User: The target is a BON domain-containing protein from Gammaproteobacteria.

Target sequence: MNINQDVTTALLADNELKHFDITAVSTKGDLRLTGEVDNQSQINQALLLAEAVTGVKTIHNELTVKR

Starting minibinder: SEEEAVRRFRFRLAKRAAKFIIRRALEAAGSLSESEIKLKELVEKVEGEEEESEETRKKFIEILEKIKEELKGLPEEFDELRDDVEALINFLKQ

In silico complex, binder last:
């Protein structure tokens, strides 16, 4: 199972999120998300899709809203 | 086609996200509401389906909107669950 690729694929499947350069790096189900998006709703979207990926145990949310 | 593959993958993600919402709801409240049980039943009914029908998509949205309304009056420990429900509704409406 490749959690990094599965999370990346899930984010690319979202019609809004696919346009942002979001980086997903995981070690033993501990996921770190970094990048800039346009609003908080998009952060919430990314978190939900990442949580839906099998094997993700915790998420360190480092996504920020672009100013 | 690539578009069909994307649609099928999105449907799988939606089903997995709904399962996550059900688990989080149970953990937060200790039991599932009638609307959350209906969500669980819908996910189970379509688990083996690769194609999302418009009817199924509308049913997911309808049930999730009801869950969203039910969560409005709950304390802040339900904030993450509210955010997840809203996010899945938005994903399905894309």
């Amino acid at each position: 199972m490749n959690i990094n690729q599965d999370v990346t694929t899930a984010l690319l499947a979202d019609n809004e999120l696919k346009h942002f350069d979001i980086t997903a790096v995981s070690t033993k189900g501990d996921l770190r998300l970094t990048g800039e998006v346009d609003n908080q709703s998009q952060i919430n979207q990314a978190l939900l899709l990442a949580e839906a990926v099998t094997g993700v145990k915790t998420i360190h949310n480092e996504l920020t809203v672009k100013r | 086609s690539e578009e069909e593959a994307v649609r099928r993958f999105r449907f799988r993600l939606a089903k997995r996200a709904a399962k996550f919402i059900i688990r989080r709801a149970l953990e937060a409240a200790g039991s599932l509401s009638e609307s959350e049980i209906k969500l669980k039943e819908l996910v189970e009914k379509v688990e083996g389906e690769e194609e999302e029908s418009e009817e199924t998509r509308k049913k997911f949205i309808e049930i999730l909107e009801k869950i969203k309304e039910e969560l409005k009056g709950l304390p802040e420990e339900f904030d993450e669950l509210r955010d997840d429900v809203e996010a899945l509704i938005n994903f399905l409406k894309q």

All structures and binding effects here are computed, not measured.

What does L13F+D83R+Q94I do? Binder L13 rests on target A10, binder D83 on target N44, and binder Q94 hydrogen-bonds to target D14 and the N15 backbone.

Expert: Predicted binding is far weaker, and the starting design remains the incumbent. No reliable pose emerges. Isoleucine cannot make glutamine's side-chain hydrogen bonds, and phenylalanine may crowd target A10, but the edits cannot be judged separately.

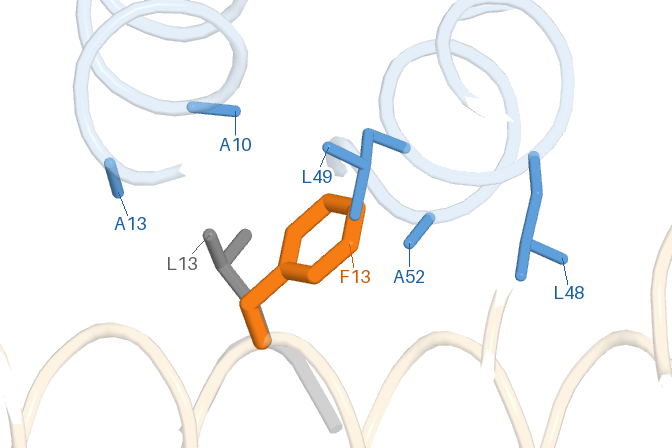
L13F is overlaid on the earlier pose, with the old side chain gray, the new one orange, and target residues including A10 and L49 blue. Each close-up shows one of several predicted models, with close polar atoms joined by dashes; only those that persist from model to model count as bonds in the text.

User: What about R16D+Q94G? Binder R16 lies against target A52, and binder Q94 bonds to target D14 and N15.

Expert: The pair is computed to be highly unfavorable, leaving the binder's placement uncertain. Glycine has no side chain to bond with, and aspartate shortens residue 16 while reversing its charge. Either could matter.

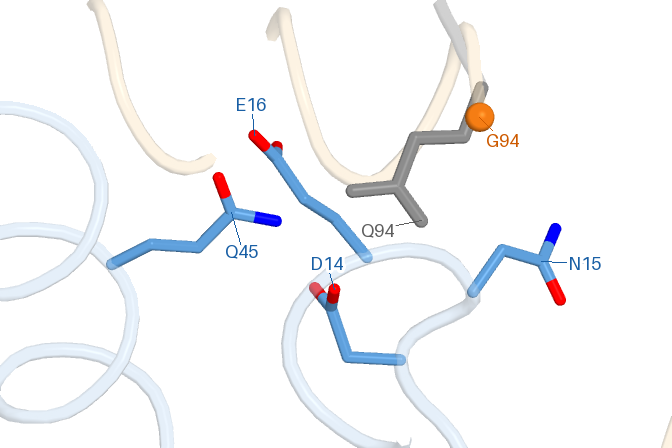
Q94G is shown beside target D14, N15 and E16.

User: And F20K+R24K+Q94H? Target E51 touches binder F20 and forms a salt bridge with binder R24, while binder Q94 reaches the target's D14 loop.

Expert: This is a much poorer predicted binder than the incumbent. Without a dependable pose, contacts cannot say which edit is responsible.

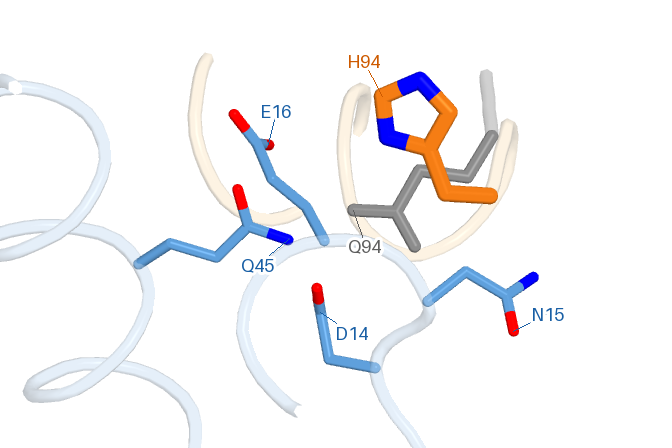
Q94H appears with target D14, N15 and Q45.

User: How does L13P fare, where the binder's first helix meets target A10?

Expert: It is predicted to diminish binding sharply, and no convincing complex forms. Proline lacks the backbone NH needed for helical hydrogen bonding, so it probably distorts this contact helix.

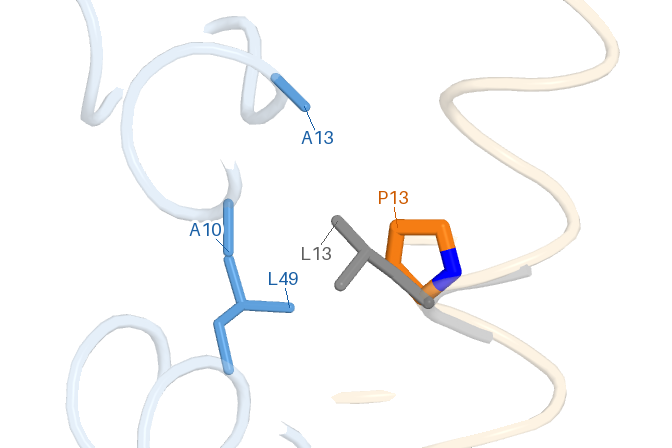
L13P is laid onto the earlier pose near target A10, A13 and L49.

User: What of F9M+R16Q+R24F? Binder F9 covers target T9, A10 and A13, while the two arginines meet target A52 and E51.

Expert: The design is far inferior by the score, with no settled pose. Losing both an aromatic surface and a salt bridge is a plausible cause, though neither is isolated.

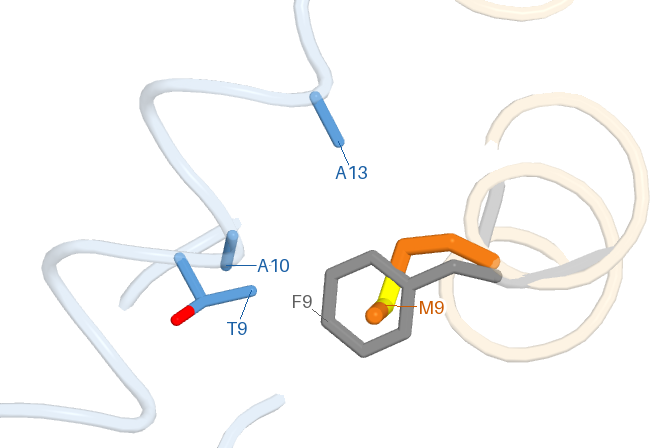
F9M is superimposed on the earlier pose beside target T9, A10 and A13.

User: And F20Y+D84E+A87S? Binder F20 touches target E51. On the fourth helix, binder D84 and A87 meet target L48, with the alanine also against target Q45.

Expert: Predicted binding is much weaker, and the new contacts are unresolved. Each edit enlarges a side chain and places a polar group near the target helix, which may suit hydrophobic target L48 poorly.

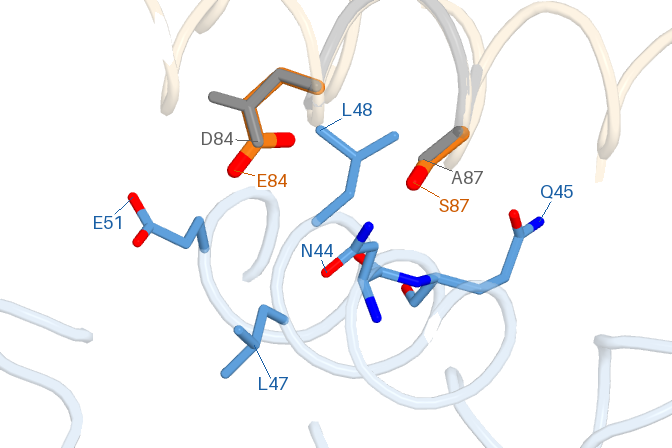
A87S and D84E are overlaid on the earlier pose near target Q45, L48 and E51.

User: What happens with R10I+F91Y? Binder R10 hydrogen-bonds to the backbone of target A13, and binder F91 sits against target D14 and L49.

Expert: Together they are predicted to diminish binding greatly. No trustworthy pose results, but isoleucine cannot supply arginine's hydrogen bond, and tyrosine's hydroxyl may be hard to accommodate.

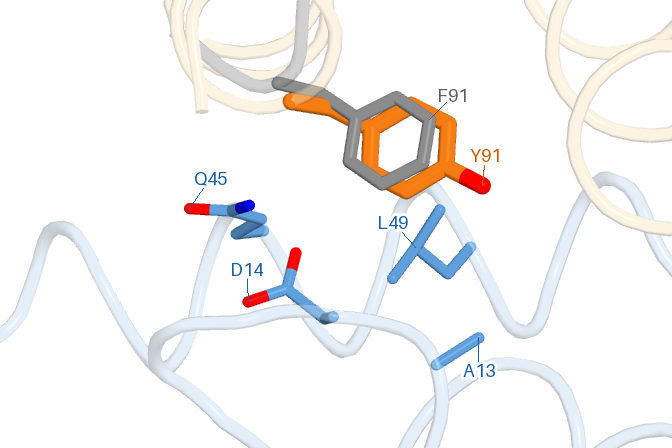
F91Y is shown among target A13, D14, Q45 and L49.

User: How about F20V, replacing the binder ring that leans on target E51?

Expert: Predicted binding is stronger, and this design becomes the incumbent. Binder V20 touches both target L48 and E51, and binder R23 gains a salt bridge to target E51, although binder L88 eases away from target L48. The smaller hydrophobic side chain may give the arginine room to reach its partner.

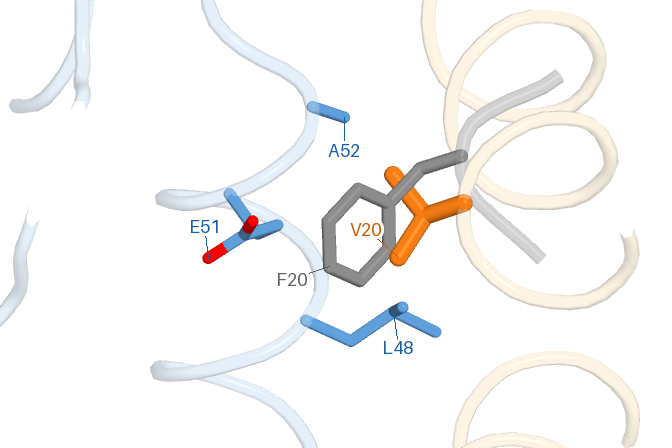
F20V appears beside target L48, E51 and A52.

User: With V20 carried forward, what does Q94H do alone? The binder's terminal glutamine hydrogen-bonds to target D14 and N15 and also rests against the latter.

Expert: It makes a far poorer predicted binder. Binder H94 has only a backbone hydrogen bond to target N15, suggesting that the lost bond to target D14 matters.

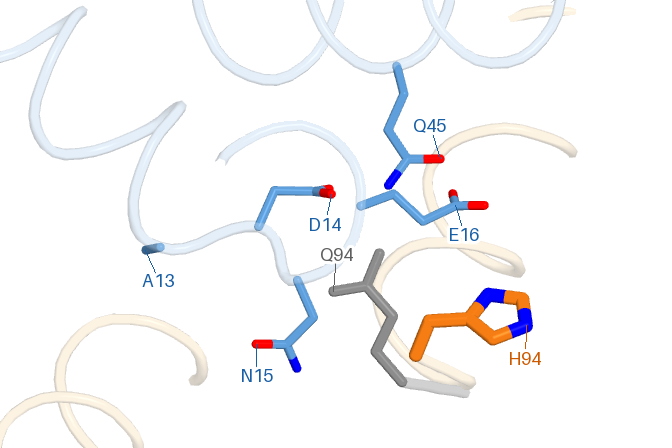
Q94H is drawn with target D14, N15 and E16.

User: And Q94R, at that same contact with target D14 and N15?

Expert: It is computed to be strongly unfavorable. Binder R94 forms salt bridges with target D14 and E16 and a backbone hydrogen bond to target N15, while binder A87 gains a backbone bond to target Q45. These attractive-looking contacts do not explain the result.

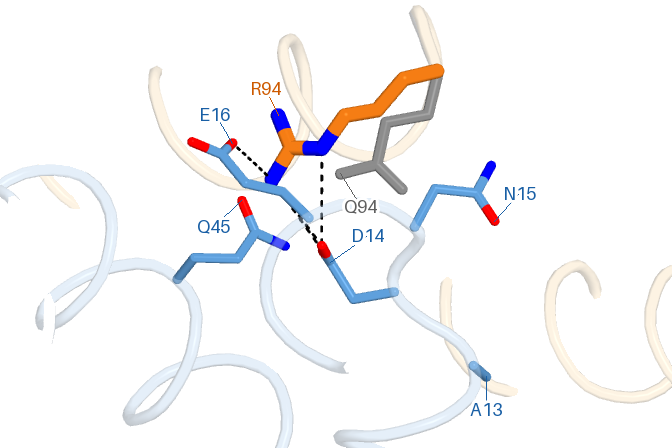
Q94R is shown near target D14, N15, E16 and Q45.

User: What about R24K+D83N? Binder R24 pairs with target E51, and binder D83 contacts target N44.

Expert: This design is superior by the score, so both edits join the incumbent. Binder K24 keeps the salt bridge and binder N83 still meets target N44. Binder D84 now lies near the like-charged target E51, so the contacts show no obvious gain. Removing a negative charge at 83 may help, but neither edit is tested alone.

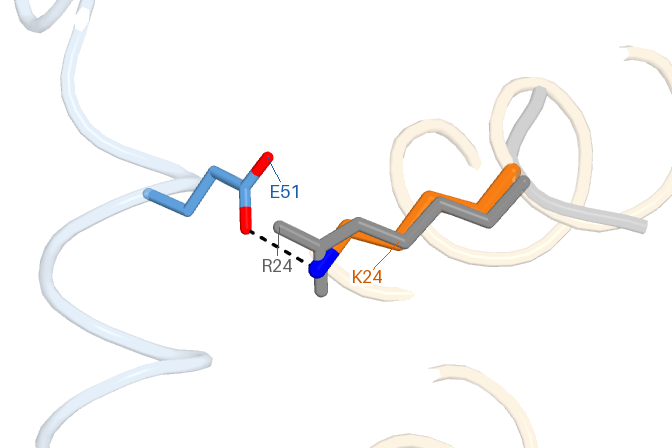
R24K is drawn with target E51.

User: How does R10F+A87S+F91W compare? Binder R10 bonds to target A13, binder A87 meets target Q45 and L48, and binder F91 meets target D14 and L49.

Expert: Predicted binding is far weaker. Binder F10 merely grazes the target, binder W91 keeps only target L49, and binder F9 loses target A13. Binder S87 adds a hydrogen bond to the target Q45 backbone, and binder L13 reaches target A52 and V53. The losses around target A13 and D14 may outweigh those gains.

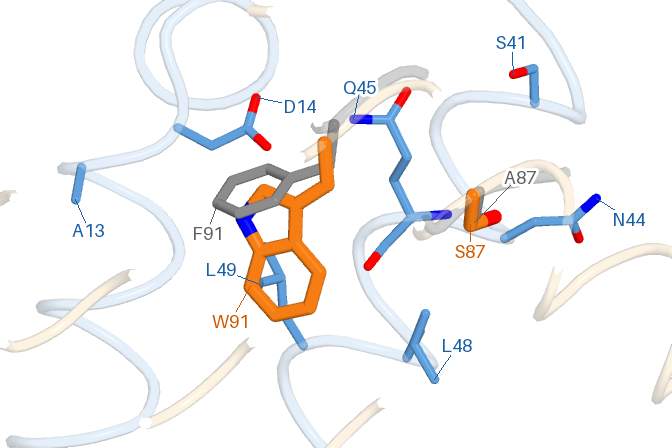
A87S and F91W appear with target D14, Q45, L48 and L49.

User: And L88V+F91R? Binder L88 only brushes target L48, while binder F91 lies on target D14 and L49.

Expert: The pair is markedly inferior by the score and yields no credible pose. Putting a charge against hydrophobic target L49 is a likely cost, though valine's low helix propensity could contribute.

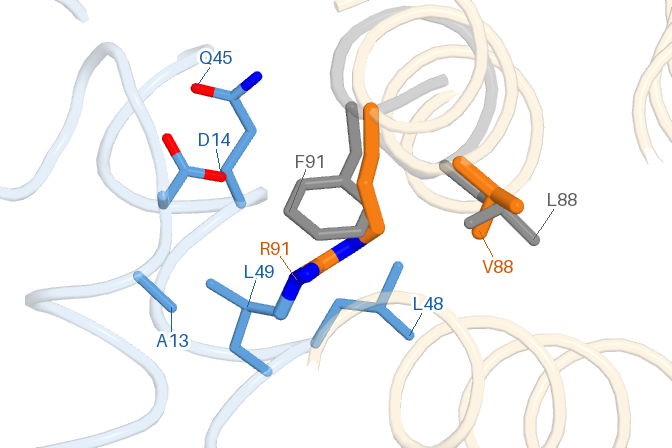
F91R and L88V are shown near target D14, L48 and L49.

User: What does R16E+A87G do? Binder R16 touches target A52, and binder A87 touches target Q45 and L48.

Expert: It is predicted to diminish binding severely. The binder shifts, and neither new residue holds a consistent target contact. Glycine removes a packing methyl group and may loosen the helix, while glutamate may be repelled by target E51.

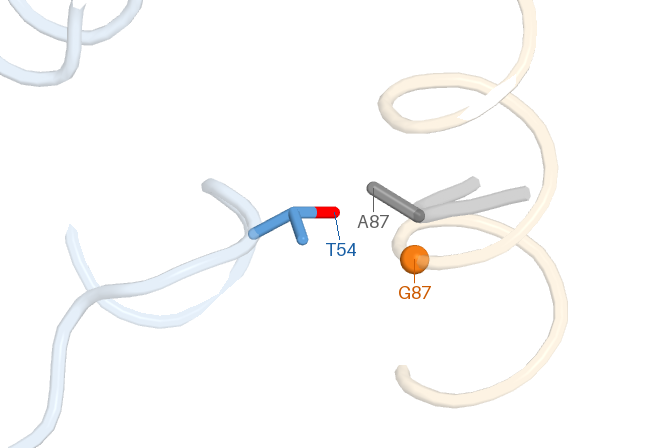
A87G is shown with target T54, with the old binder laid onto the new pose.

User: What about A87E alone, at that spot against target Q45 and L48?

Expert: It is a poorer predicted binder. Binder E87 hydrogen-bonds to target S41 and touches target N44 and Q45, but both it and binder V20 lose target L48. That hydrophobic contact seems worth more than the added polar one.

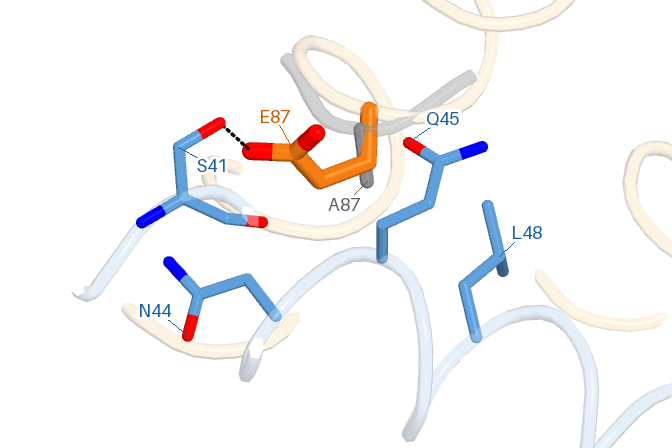
A87E appears among target S41, N44, Q45 and L48.

User: And R16Y+K24P+F91Y? Binder R16 meets target A52, binder K24 pairs with target E51, and binder F91 contacts target D14 and L49.

Expert: The combination is computed to be very unfavorable, with no clear bound arrangement. Proline removes the salt bridge and may disrupt the first helix, though the tyrosines could share responsibility.

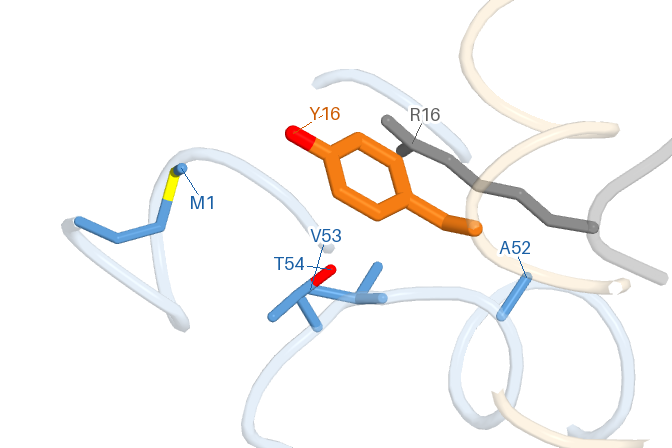
R16Y is drawn with target M1, A52, V53 and T54.

User: How does A17H fare? Binder A17 sits against target L48.

Expert: Predicted binding is drastically weaker, and the binder cannot be placed reliably. The helices probably approach too closely here to admit a histidine ring.

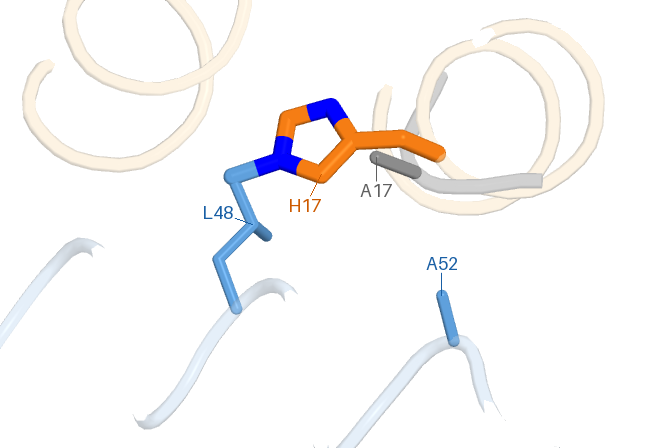
A17H is shown beside target L48 and A52.

User: What of R23E+F91M? Binder R23 forms a salt bridge with target E51, and binder F91 rests on target D14 and L49.

Expert: This is a much poorer predicted binder, lacking a well-defined pose. Charge reversal would turn attraction to target E51 into repulsion, and methionine may not replace the ring's flat surface.

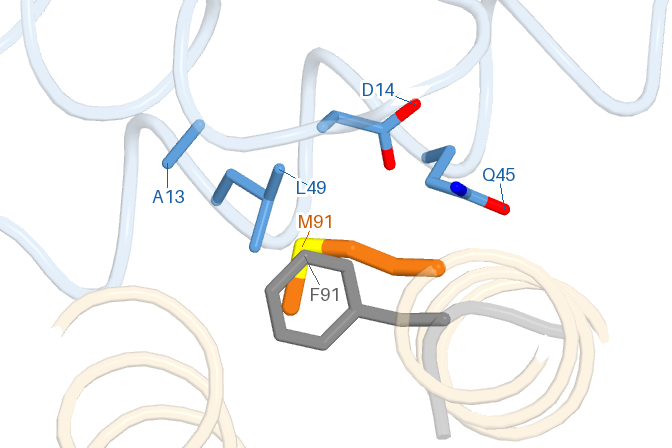
F91M is overlaid on the earlier pose near target D14 and L49.

User: And R16K+I37Q+D84Y? Binder R16 touches target A52, and binder I37, on the second helix, has no lasting target contact. Binder D84 meets target L48, close to negatively charged target E51.

Expert: These edits are predicted to boost binding, giving a new incumbent. Binder Y84 lies across target L47 and L48 and hydrogen-bonds to target E51. Binder K16 only skims target A52 and T54, and binder Q37 stays off the interface. Binder L13 and V20 gain target L49 and A52, respectively. Tyrosine plausibly helps by exchanging repulsion for packing and a hydrogen bond, but its contribution is not isolated.

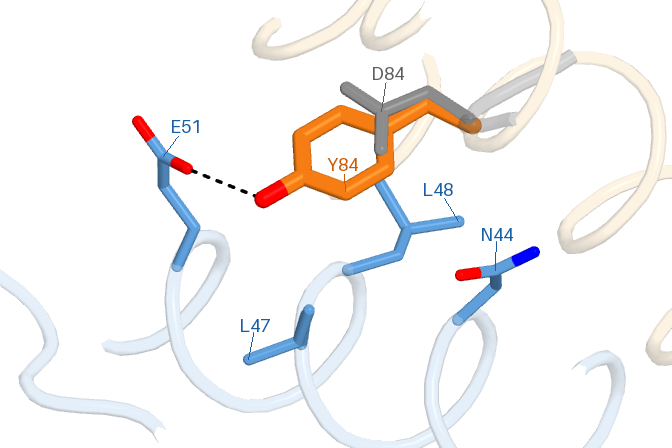
D84Y appears with target N44, L47, L48 and E51.

User: Which design is best overall, and what does this target want from a binder?

Expert: The best carries R16K+F20V+R24K+I37Q+D83N+D84Y. It is a far better predicted binder than the start, with a confidently modelled interface.

Final sequence: SEEEAVRRFRFRLAKKAAKVIIRKALEAAGSLSESEQKLKELVEKVEGEEEESEETRKKFIEILEKIKEELKGLPEEFDELRNYVEALINFLKQ

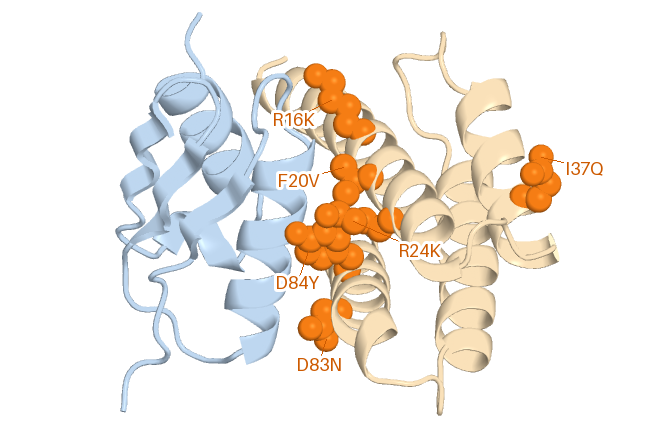
The whole final complex shows the target in pale blue and the binder in pale orange, with side chains changed from the start as orange spheres.

The predictions favor hydrophobic cover around target L48 from the binder's first and fourth helices: small A17 and A87, compact V20 and aromatic Y84. Target E51 is best served by positive or hydrogen-bonding partners, here binder R23, K24 and Y84, although binder E80 remains nearby with a like charge. Neutral binder N83 and N90 meet target N44 and S41.

Across target T9 to N15 and neighboring L49, the favored design keeps hydrophobic binder F9, L13 and F91, along with hydrogen bonds from binder R10 and Q94. Glutamine at 94 is strongly preferred to histidine or arginine.

Single edits argue against proline at binder position 13, bulk at 17 and glutamate at 87. The predictions also discourage replacing binder F91 or placing acids at binder positions 16 and 23, though that evidence comes only from combined edits.